User: The target is a zinc-responsive transcriptional regulator from Pirellulaceae: MSVDERQAKPRFIDMLRVGEAADFLGVCKETLRNWDRSGKLVPKRNPVTGYRYYKQEDLERFFKKVVEERGDA

The starting binder is this nanobody: QVQLQESGGGLVQPGGSLRLSCAASGSSFSPYNMGWYRQTPGNQRELVATITSFGRTFYADSLKGRFTISRENAENTVYLQMNSLKPEDTAIYYCKYFRLEIFGPDEDYWGQGTQVTVSS

Predicted starting complex, target first:
């Protein structure tokens, strides 16, 4: 059994890569990259690959905050 | 531009059910979000539920379990199934179409609303 990405402890079990996170929020992947660069929504990075990972609860919290702030237009 | 048409509202007894529909027409952007908000006189519109073009759903905490948002496969139509309705659910229900990365009221599209009345 490999102890790499799959078994490498639970640190990635509940996390979404940029594509999955984009689907979760209903945005393009490039929007997430721009938000990372601007500090608006900053992911965790795999220190070896550099890939962006997002906690689902952080995405949910972010979505609720934005939707609630723009709810009555 | 996007046009939204809500339907399915009406009068229903407490404990009853209704299914609201919202069809989006015109140019649509992908990815996007659609959802339902509701409003009583003198109050701000409050979130009920949203769904992304990929099917991810979000609900107001107080309504989770009674209301279910869904979409047709490959369609710009969303539904709100409302079960176990209570008099406090009486409101105008508005469909909304928006993209999360675009901020500002001029970029949000709202339907004209459909009345839901829950009374004995």
């Amino acid at each position: 059994m490999s102890v790499d990405e799959r078994q490498a402890k639970p640190r990635f079990i509940d996390m979404l890569r940029v594509g999955e996170a984009a689907d979760f929020l209903g945005v393009c992947k490039e929007t997430l990259r721009n938000w990372d660069r601007s500090g608006k929504l900053v992911p965790k990075r795999n220190p070896v690959t550099g890939y962006r990972y997002y906690k689902q609860e952080d995405l949910e919290r972010f979505f609720k905050k934005v939707v609630e702030e723009r709810g009555d237009a | 531009q996007v046009q939204l048409q809500e339907s399915g509202g009406g009068l229903v007894q407490p404990g009853g059910s209704l299914r609201l529909s919202c069809a989006a027409s015109g140019s649509s952007f992908s990815p996007y979000n659609m959802g339902w908000y509701r409003q009583t006189p003198g109050n701000q519109r409050e979130l009920v539920a949203t769904i992304t073009s990929f099917g991810r759903t979000f609900y107001a905490d107080s309504l989770k379990g009674r209301f279910t948002i869904s979409r047709e496969n490959a369609e710009n139509t969303v539904y709100l199934q409302m079960n176990s309705l209570k008099p406090e659910d009486t409101a105008i229900y508005y469909c909304k179409y928006f993209r999360l990365e675009i901020f500002g009221p001029d970029e949000d599209y709202w339907g004209q609303g459909t009345q839901v009345t829950v009374s004995s």

Where do they meet?

Model: With each chain numbered sequentially, the nanobody's CDR2 loop lies against target Asp23, Phe24 and Phe63, while CDR3 reaches target Val27, Thr31, Val66 and Arg70. All structures and binding changes here are computed, not measured.

User: What do the binder replacements Thr52Ser, Arg99Asp and Glu101Phe do together?

Model: They are predicted to be damaging. The originals touch target Gly26, the Arg70 region and the Val27/Thr31/Trp35 patch, respectively. The variant has no reliable docking position, and no single replacement can be blamed.

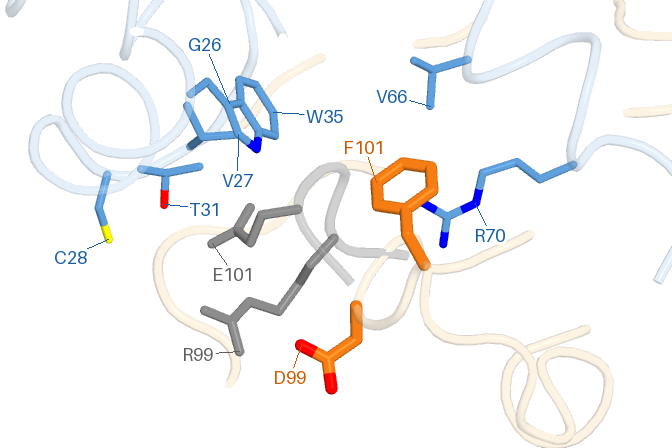
Glu101Phe and Arg99Asp overlaid on the parent pose near target Val27, Trp35 and Arg70, with old side chains gray, new ones orange and target residues blue. Throughout, dashed lines are the polar contacts of just the one model drawn; a bond that most other predictions lack is treated as absent in the text.

User: And Phe98Trp alone?

Model: This is predicted to be damaging. Phe98 in CDR3 rests against target Arg70; with the larger ring, the complex cannot be modelled convincingly.

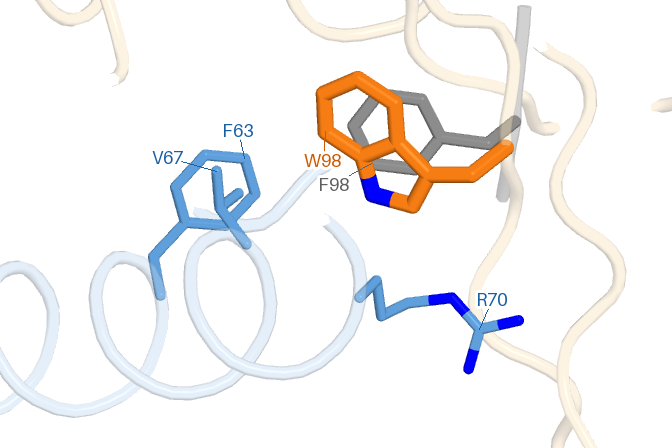
Phe98Trp beside target Phe63, Val67 and Arg70.

User: What about Asn33Asp in CDR1?

Model: It is predicted to be tolerated. Asn33 only grazes target Leu25, Gly26 and Phe63, and aspartate makes no lasting contact. The binder shifts, trading some contacts for others, and the parent sequence stays.

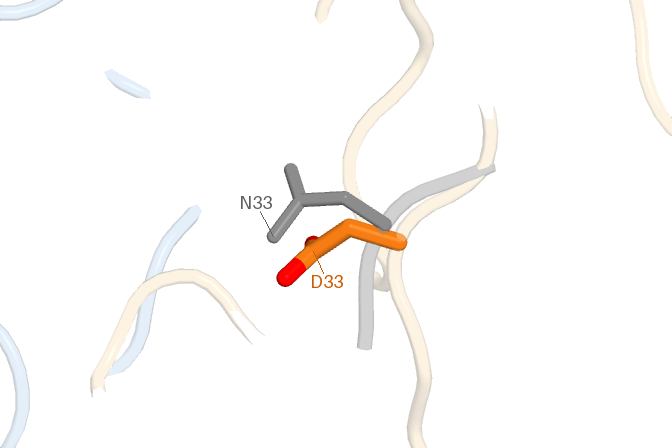
Asn33Asp with the old binder overlaid on the new pose and no target residue close enough to show.

User: How do Phe98Met, Glu101Tyr and Asp108Thr fare?

Model: The combination is predicted to be damaging. It removes a ring and a salt bridge at target Arg70 and adds bulk beside target Thr31. No dependable pose emerges, so the cause is unresolved.

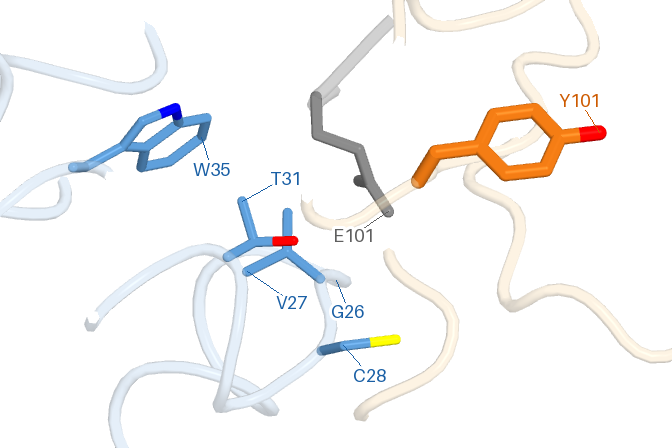
Glu101Tyr overlaid on the parent pose near target Val27, Thr31 and Trp35.

User: Does Pro105Ala matter?

Model: It is predicted to be neutral and is not kept. Neither residue at this CDR3 position touches the target consistently.

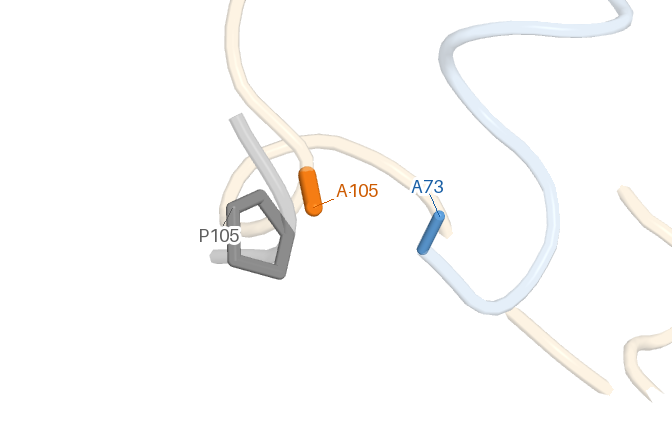
Pro105Ala near target Ala73.

User: What of Thr52Ser, Phe98Asn and Phe103Leu?

Model: Together they are predicted to be damaging. They shrink side chains that meet target Gly26, Arg70 and Val66, respectively, and the docking becomes uncertain. Lost packing is a plausible cause.

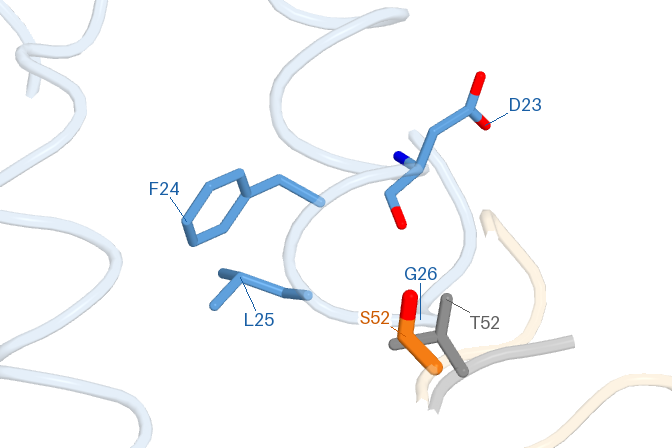
Thr52Ser overlaid on the parent pose near target Phe24 and Gly26.

User: And Arg56Tyr, Phe58Leu and Glu101Asp?

Model: This variant is predicted to be advantageous and becomes the parent sequence. In CDR2, Arg56 touches only target Phe24, whereas tyrosine covers Phe24, Glu60 and Phe63, the patch binder Phe58 had occupied. Leu58 now meets target Phe63, Lys64 and Val67. The shorter Asp101 keeps glutamate's packing and adds hydrogen bonds to target Thr31 and the Cys28 backbone. Any of the three could contribute.

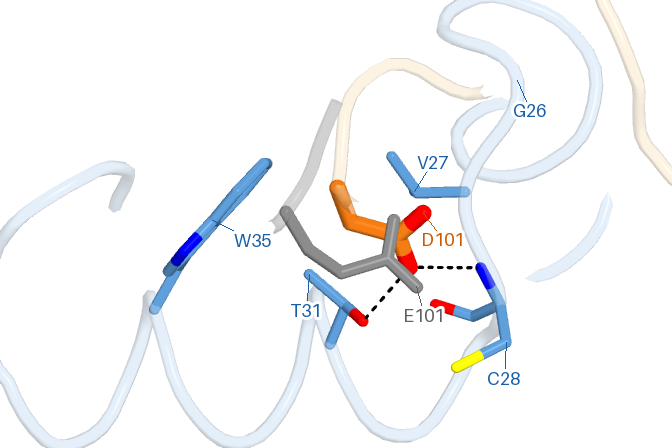
Glu101Asp beside target Val27, Cys28, Thr31 and Trp35.

User: What happens with Asp101Asn?

Model: It is predicted to be damaging. Despite its similar size, asparagine loses the packing and both hydrogen bonds. This suggests the site prefers a charged carboxylate, whose two oxygens can both accept hydrogen bonds.

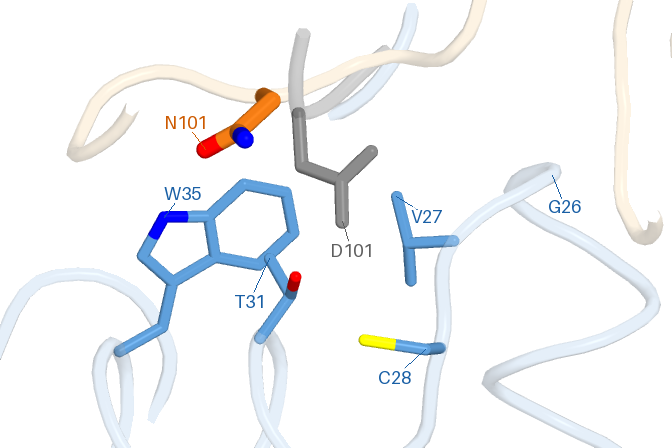
Asp101Asn near target Cys28 and Thr31.

User: What about Phe98Trp on the current parent sequence?

Model: Here it is predicted to be advantageous, and it is carried forward. Phe98 now only brushes target Phe63 and Arg70, while tryptophan presses against both and Val67. The same replacement was unfavorable earlier, so the intervening changes, perhaps the smaller Leu58, may have made room.

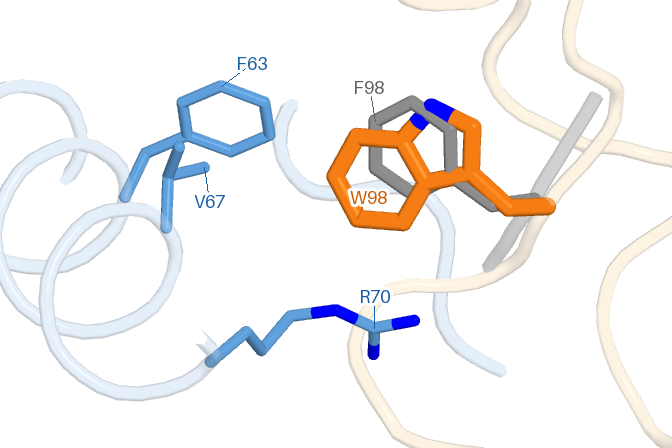
Phe98Trp among target Phe63, Val67 and Arg70.

User: And Phe54Tyr in CDR2?

Model: Adding the hydroxyl is predicted to be advantageous, so Tyr54 is kept. Both rings lie against target Leu16, Glu20, Asp23 and Phe24, with the same backbone hydrogen bond to Asp23. Binder Pro31 regains target Gly26 and Val27, but the contacts at 54 do not explain the gain.

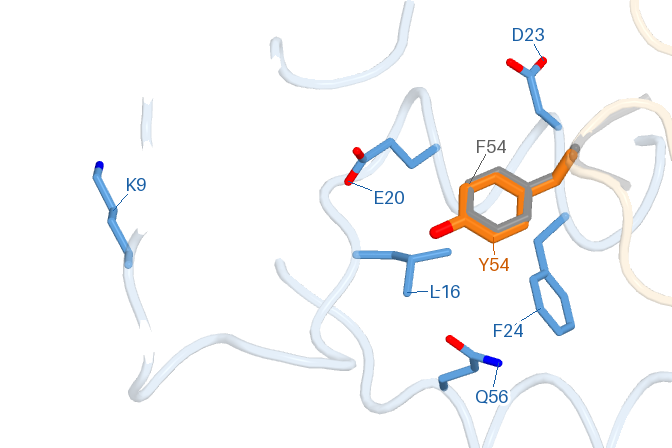
Phe54Tyr beside target Leu16, Glu20, Asp23 and Phe24.

User: How does Arg99Asn fare?

Model: It is predicted to be severely damaging. The backbone hydrogen bond to target Arg70 survives, but the binder shifts and its Thr52 leaves target Phe24. Arginine may support the CDR3 shape indirectly; its own contacts do not account for the loss.

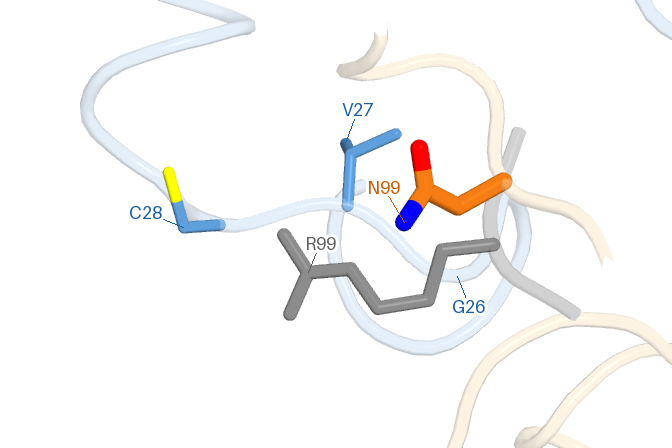
Arg99Asn near target Gly26, Val27 and Cys28.

User: What about Tyr56Ile, Leu100Phe and Phe103Leu?

Model: This set is predicted to be very damaging, leaving no credible pose. It removes rings from target Phe24/Phe63 and Arg70, and enlarges Leu100, which sits among target Leu25, Val27, Phe62, Phe63 and Val66. The effects cannot be separated.

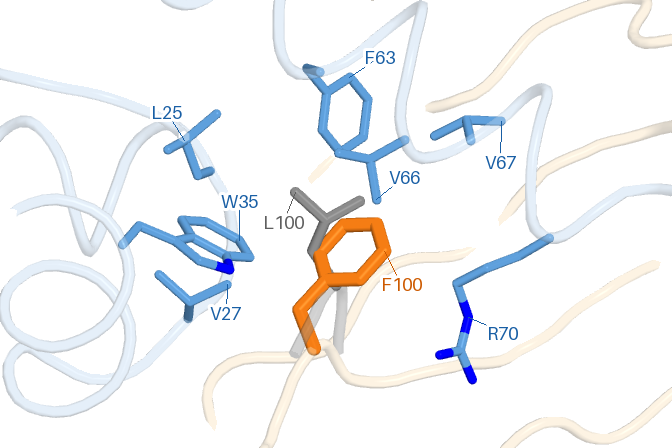
Leu100Phe among target Leu25, Val27, Phe63 and Val66.

User: And Phe29Ser, Thr50Ile and Ser53Pro?

Model: The trio is predicted to be advantageous and joins the parent sequence. Binder position 29 has no steady contact either way. The more hydrophobic Ile50 keeps target Phe63 and adds Val67. Pro53 trades serine's hydrogen bond to the target Asp23 backbone for packing against Asp23 and Gly26, possibly stiffening CDR2. Binder Tyr37 gains a hydrogen bond to the target Asp72 backbone, while Trp98 loses target Phe63 and Arg70. The credit cannot be divided.

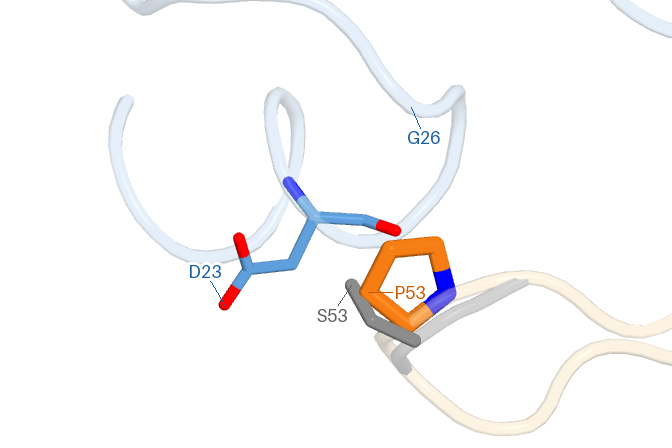
Ser53Pro beside target Asp23 and Gly26.

User: What does Asp101Pro do?

Model: Proline here is predicted to be damaging. It cannot make aspartate's hydrogen bonds to target Cys28 and Thr31, and only skims Thr31 and Trp35. Neighboring binder Leu100 also loses its backbone bond to target Gly26, suggesting a distorted loop.

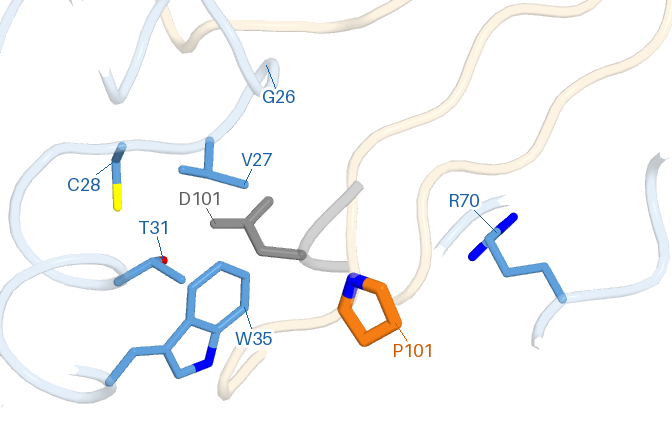
Asp101Pro near target Gly26, Cys28, Thr31 and Trp35.

User: And Thr52Arg?

Model: That is predicted to be highly damaging. Thr52 hydrogen-bonds to the target Phe24 backbone and nestles against Phe24 and Phe63. Arginine gives no trustworthy pose, probably because it is too long and charged for that space.

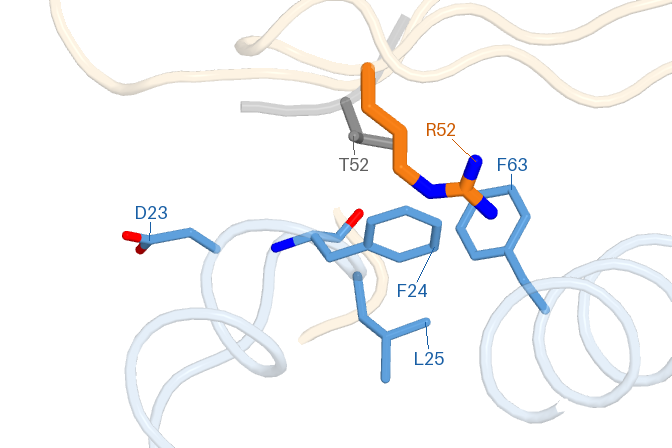
Thr52Arg beside target Phe24 and Phe63.

User: What about Leu100Phe by itself?

Model: Alone, it is predicted to be strongly damaging. The ring keeps the backbone bond to target Gly26 and touches Phe63, Val66, Val67 and Arg70, but loses leucine's contact with Leu25 and its backbone bond to Arg70. The pocket seems to suit leucine's smaller, branched shape.

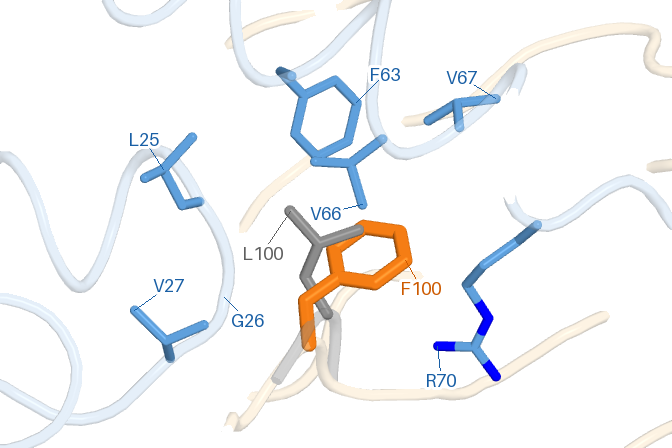
Leu100Phe near target Leu25, Phe63, Val66 and Arg70.

User: Which design is best overall?

Model: It carries Phe29Ser, Thr50Ile, Ser53Pro, Phe54Tyr, Arg56Tyr, Phe58Leu, Phe98Trp and Glu101Asp, and is predicted to bind far better than the start, with a confidently modelled interface: QVQLQESGGGLVQPGGSLRLSCAASGSSSSPYNMGWYRQTPGNQRELVAIITPYGYTLYADSLKGRFTISRENAENTVYLQMNSLKPEDTAIYYCKYWRLDIFGPDEDYWGQGTQVTVSS

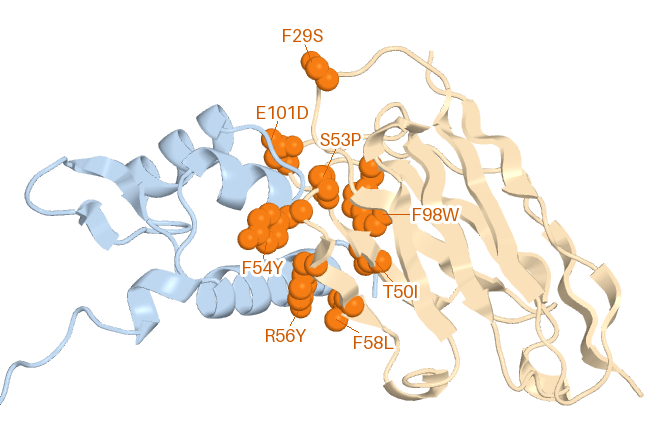
The final complex, with the target pale blue, the binder pale orange and changed side chains as orange spheres.

User: What does this target want from a binder?

Model: The predictions favor covering the target's hydrophobic Phe24/Phe63 surface with CDR2: tyrosines at 54 and 56, a small hydrogen-bonding threonine at 52, and nonpolar Ile50, Pro53 and Leu58, though several of these appear only in combination. In CDR3, they favor leucine at 100 against target Leu25, Phe63 and Val66, aspartate at 101 bonding to target Cys28 and Thr31, and arginine retained at 99. Binder Phe103 and Asp108 supply a ring and a negative charge to target Arg70, while the value of Trp98 depends on its surroundings. The replacements to avoid are arginine at 52, asparagine at 99, phenylalanine at 100, and asparagine or proline at 101.